User: My target is a ferredoxin from Oceanobacillus: MYVIVNQDTCIACGNCGANAPKLFGYNEEGLSFVKIDGNTGTKKVKRRLRNDLLYAYEACPSMSIHISKKPFQTDK

The starting design is a 70-residue minibinder: SLRMMRRRSLEILDMVERRVGGSDPEILRMVRDVRREAEKAGENPSDADMDRIDDMIVDVLQLKRRRAAQ

Structure prediction before any mutation:
């Protein structure tokens, strides 16, 4: 399972880090980002963190957390 | 722990049910199916049980979000 934050829609509410502190951090603007891979969606989330991730995903008021069974990829 | 992961999965399902209410019977049916899998796994689920339950929860949450975007 892979995760990324869409920082264009994130409202800096703080819920991601509260619900999943090992997975989410905040940048200088207070926007959430995934710590394990620098918010690229390229590193698999450890099993023990999946529940925290899913809870944060559903609890995000702006729906800015995105999850996938495949790595997120950037087109060149 | 796996027991803690099971409890947290049930909390996610509770949150989904509260937000959906009666507006989407298919999502509520999917939630019921996940609850049945959690009951079948018991209070001491295996790793495979939790992988299956997590995959089902992902399907529920992504469908809910997909319908909210339409």

Where does it sit on the target?

Advisor: The site centers on a target helix carrying L54, Y55, Y57 and E58, with basic R47 and R50 toward one end and a strand bearing I65, H66 and I67 nearby. Binder helices 1 and 3 lie against this surface. All structures and outcomes here are computed predictions, untested by experiment.

User: Each mutant builds on the incumbent, the best design so far. How does binder mutation R65Y compare with the start?

Advisor: It is expected to reduce affinity. On helix 3, R65 hydrogen-bonds to target Y57 and to the backbone of target Y57, M63 and I65. Tyrosine still rests against Y57 and M63 but makes none of those bonds, and its rigid ring may fit awkwardly. The start remains the incumbent.

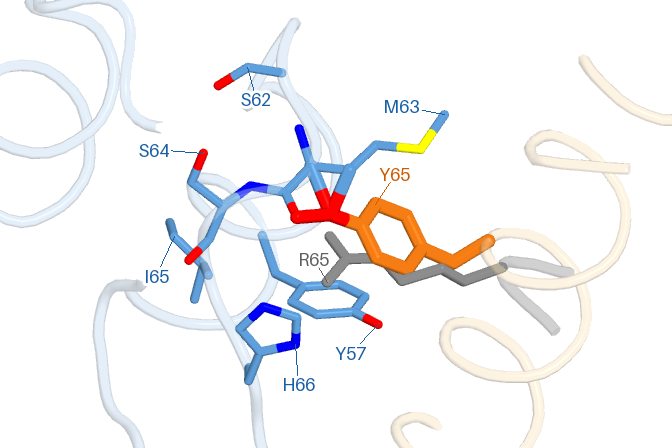
R65Y near target Y57, M63 and I65, with the old side chain gray, the new one orange and target residues blue. The close-ups each come from a single predicted structure, whose polar contacts are dashed; a bond that most other predictions lack is treated as absent in the text.

User: What about M5A on helix 1?

Advisor: Predicted affinity is about the same. Methionine lies against target R47 and N51, whereas alanine only grazes N51, so that packing seems dispensable.

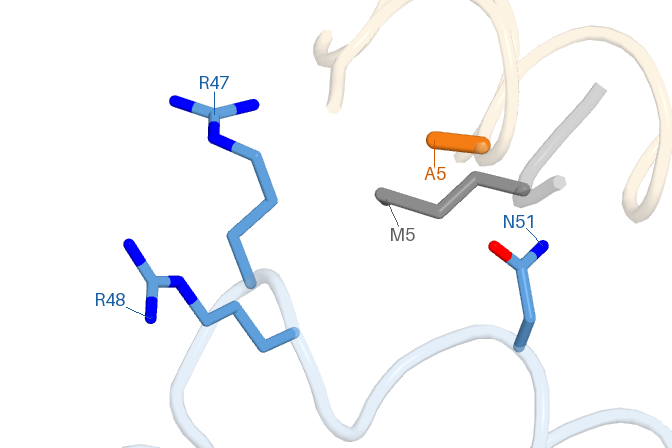
M5A beside target R47, R48 and N51.

User: How does R65M fare?

Advisor: The calculation has no clear preference. Like tyrosine, methionine keeps contact with target Y57 and M63 and gives up arginine's hydrogen bonds. Their loss alone therefore cannot explain R65Y; a flexible chain probably suits this spot better than a ring.

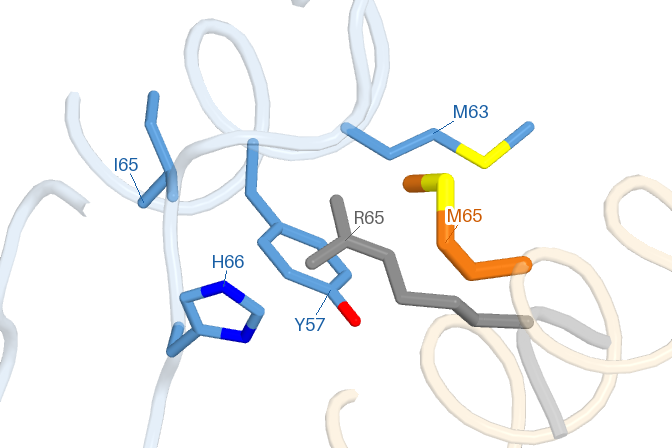
R65M with target Y57, M63, I65 and H66.

User: And L61R on helix 3?

Advisor: That is a large predicted loss. Leucine nestles among target L54, Y57 and E58. The mutant has no reliably predicted placement, so its contacts are unknown, but burying a long, charged side chain in this largely nonpolar patch is plausibly costly.

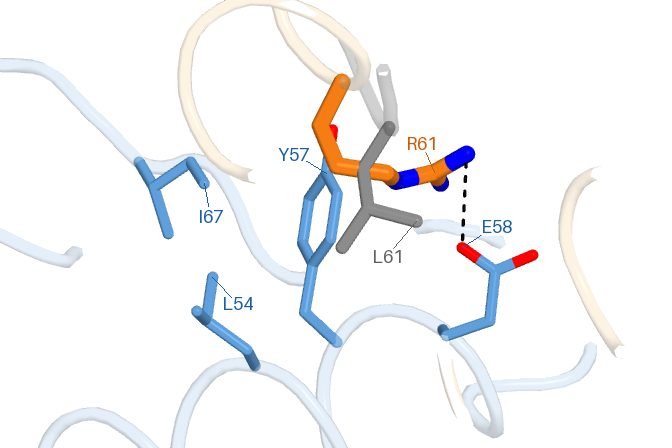
L61R and target L54, Y57, E58 and I67.

User: What does L61I do?

Advisor: It leaves predicted affinity roughly level. Isoleucine retains only the contact with target Y57, while binder I12 picks up target E58 and binder D54 meets target L54. Staying nonpolar appears to matter more here than exact shape.

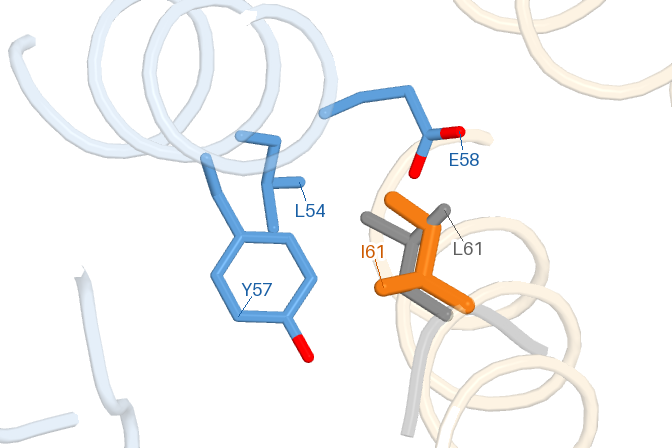
L61I among target L54, Y57 and E58.

User: What happens with M5D?

Advisor: It is expected neither to help nor to hurt. An acid might attract target R47, but aspartate merely brushes R47 and N51, where methionine makes fuller contact. As with alanine, the position seems tolerant.

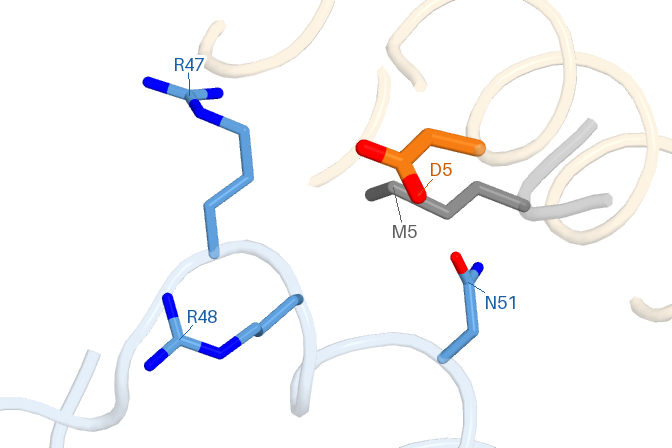
M5D near target R47, R48 and N51.

User: How about E11F on helix 1?

Advisor: Little change in affinity is expected. Glutamate hardly reaches target Y55, and phenylalanine does no better. Aromatic rings can stack, but only if the backbone positions them suitably.

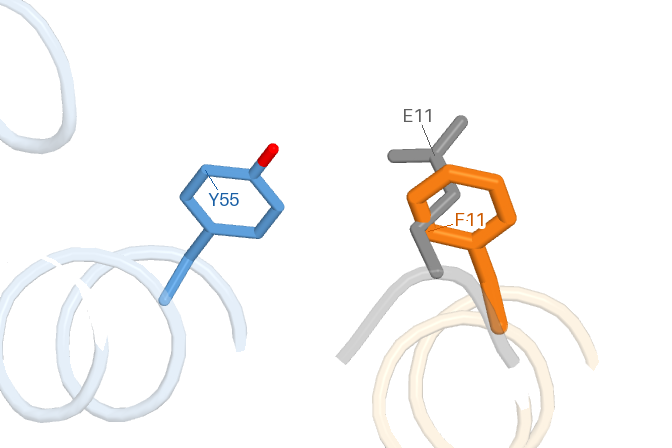
E11F beside target Y55.

User: And R8Q, on the same helix?

Advisor: The calculation treats it as neutral. Glutamine stays against target N51 but loses arginine's salt bridge to target D52. Meanwhile, binder S9 switches its hydrogen bond from target N51 to R50.

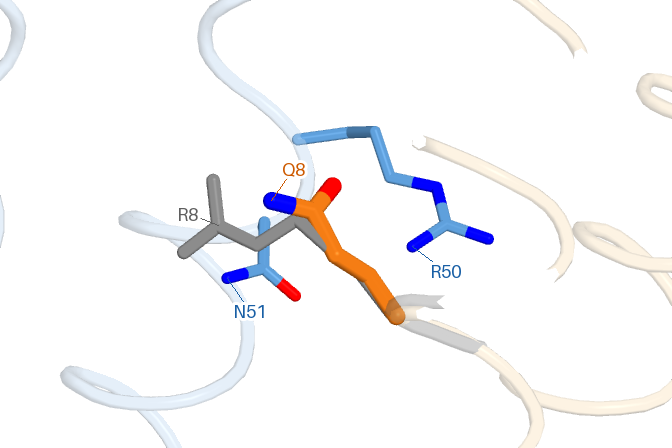
R8Q near target R50 and N51, with the old binder overlaid on the new pose.

User: What comes of M15V?

Advisor: Predicted affinity holds about steady. From helix 1, methionine spans target Y55, E58 and A59, while the shorter valine just skims Y55. The contacts do not clearly explain why this costs so little.

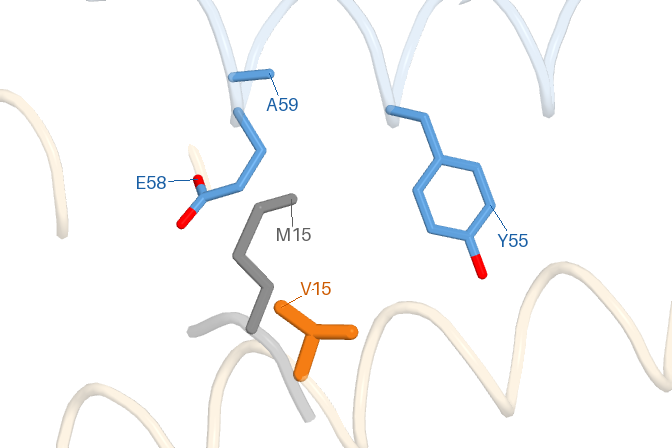
M15V with target Y55, E58 and A59.

User: What about V16H next door?

Advisor: It is disfavored by the calculation. Histidine replaces valine's packing against target E58 with a hydrogen bond, but binder I12 and M15 both lose contact with target Y55. The bulkier ring may unsettle helix 1, outweighing the new bond.

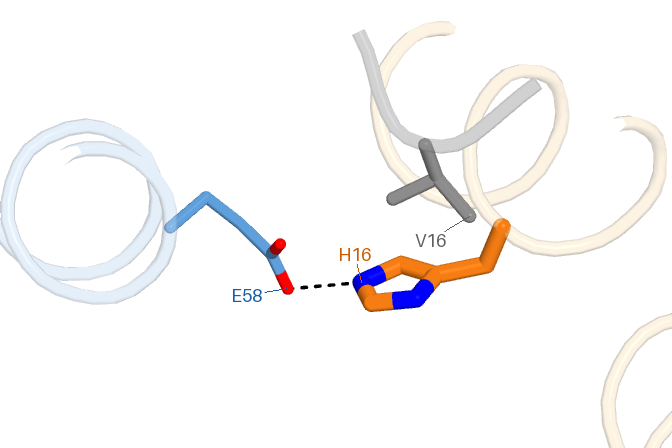
V16H beside target E58.

User: How does R8K compare?

Advisor: There is no clear predicted gain or loss. Lysine preserves the charge and the contact with target N51, yet the salt bridge to target D52 disappears. Together with R8Q, this suggests that the bridge contributes little.

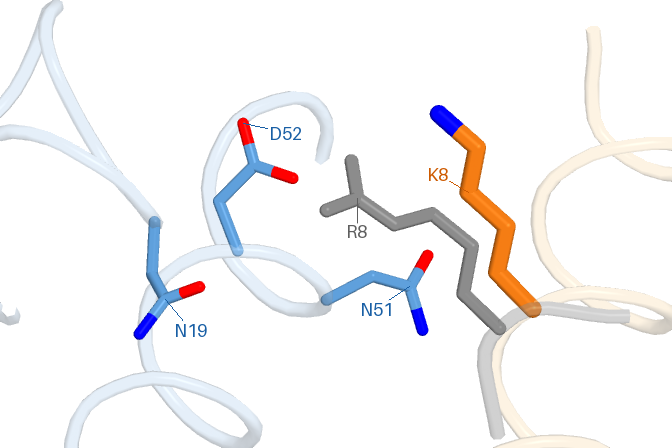
R8K near target N19, N51 and D52.

User: And V16I?

Advisor: Expected affinity is essentially unchanged, so the start is still the incumbent. Valine touches target E58, whereas isoleucine has no lasting target contact. Histidine's penalty thus probably comes from its shape or polarity rather than from losing valine's packing.

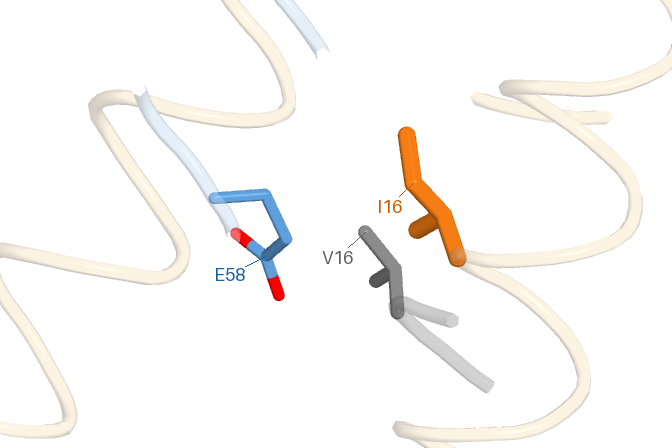
V16I next to target E58.

User: What does D51Q on helix 3 do?

Advisor: It is expected to enhance affinity, and this mutant becomes the incumbent. Aspartate's salt bridges to target R47 and R50 give way to glutamine packing against R47. Binder I12 gains contact with target E58, and binder D54 with target L54, though both also do so in the neutral L61I. Exposed salt bridges often yield little because water competes for the charges, and a longer, neutral side chain may be easier to bring into the interface.

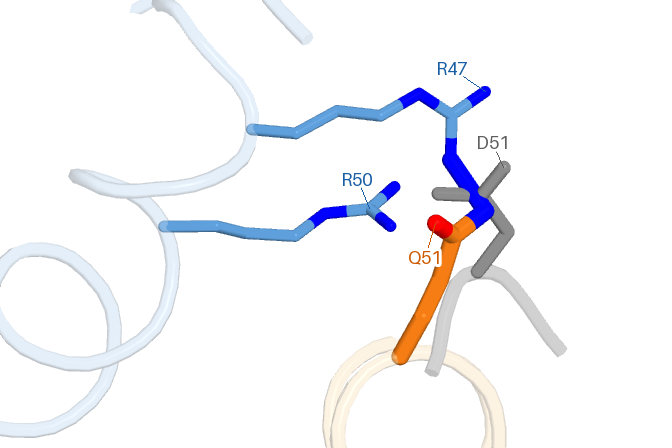
D51Q with target R47 and R50.

User: With D51Q in place, what about R65Q?

Advisor: Predicted affinity increases, making D51Q+R65Q the incumbent. Glutamine keeps the hydrogen bond and packing with target Y57. It trades arginine's bonds to the target backbone at Y57 and I65 for one at I67, and leans on target H66 instead of M63. Binder Q51 also gains hydrogen bonds to target R50. Since methionine is neutral and tyrosine disfavored, albeit without D51Q, a compact amide able to pair with the strand's backbone seems the best match.

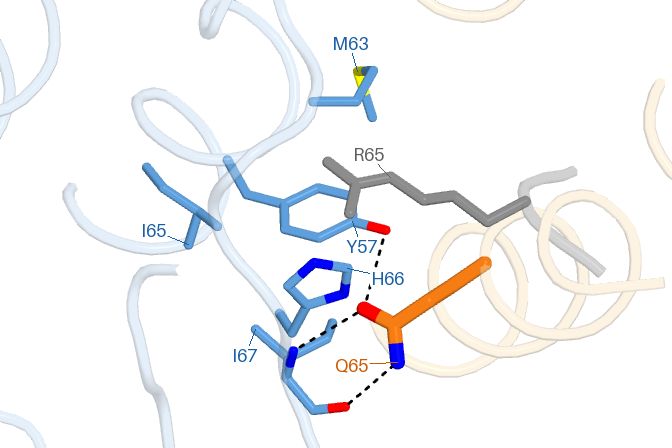
R65Q among target Y57, M63, I65, H66 and I67.

User: How does I12L on helix 1 fare?

Advisor: The calculation rates it about equal, so the incumbent stays. Both side chains cover target L54, Y55 and E58, and leucine adds a backbone hydrogen bond with Y55. The binder shifts, its L2 and M5 reaching target R47 while its E11 lets go of target Y55, so the changes may cancel.

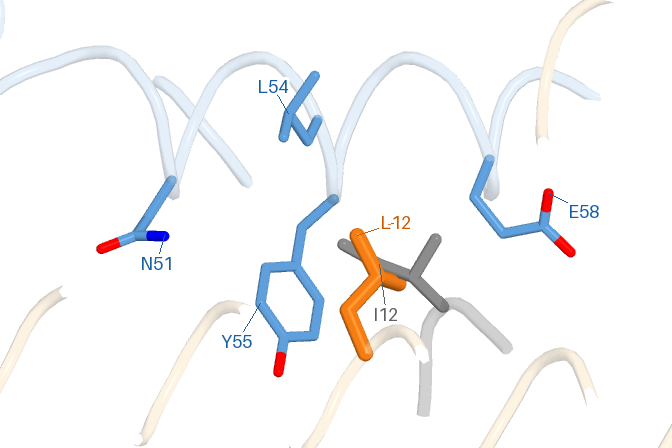
I12L near target N51, L54, Y55 and E58.

User: And Q51D?

Advisor: This reversal is expected to hurt, and Q51 is kept. Glutamine lies along target R47 and hydrogen-bonds to both R47 and R50, whereas aspartate offers only a salt bridge to R50. The predicted preference for glutamine therefore holds with either R65 or Q65 in the binder.

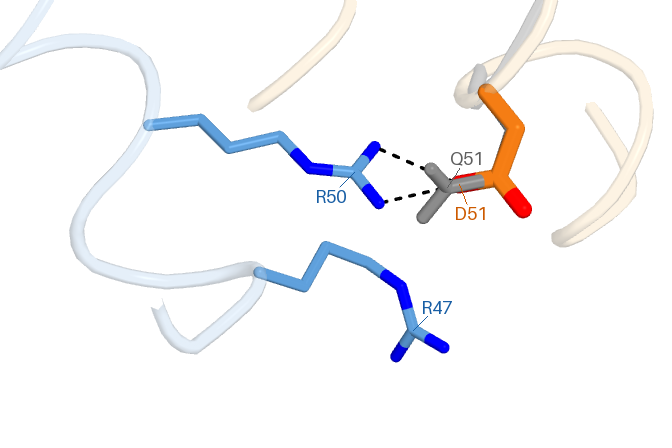
Q51D beside target R47 and R50, with the old binder overlaid on the new pose.

User: Which design is best overall?

Advisor: D51Q+R65Q, a large predicted gain over the start, with a confidently modelled interface. Its sequence is: SLRMMRRRSLEILDMVERRVGGSDPEILRMVRDVRREAEKAGENPSDADMQRIDDMIVDVLQLKQRRAAQ

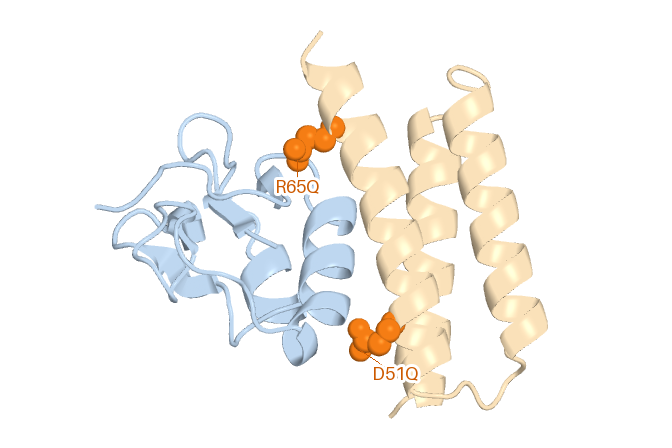
The whole final complex, with the target pale blue, the binder pale orange and the side chains from D51Q+R65Q as orange spheres.

User: What does this target want from a binder?

Advisor: The predictions favor a nonpolar center flanked by neutral hydrogen-bonding groups. Binder I12, I57, V58 and L61 gather around target L54, with I12 also covering target Y55 and L61 target Y57. Leucine and isoleucine both serve at binder positions 12 and 61; the roles of I57 and V58 are inferred from contacts alone.

On the flanks, glutamine is favored at binder position 51, facing target R47 and R50, and at position 65, facing target Y57 and the I67 backbone. Binder positions 5, 8, 11 and 15 tolerate the mutations tried without predicted benefit, while position 16 accepts valine or isoleucine.

The calculation disfavors arginine at binder position 61 most strongly, and also histidine at 16, tyrosine at 65 and aspartate at 51, however attractive an acid looks beside the target's arginines.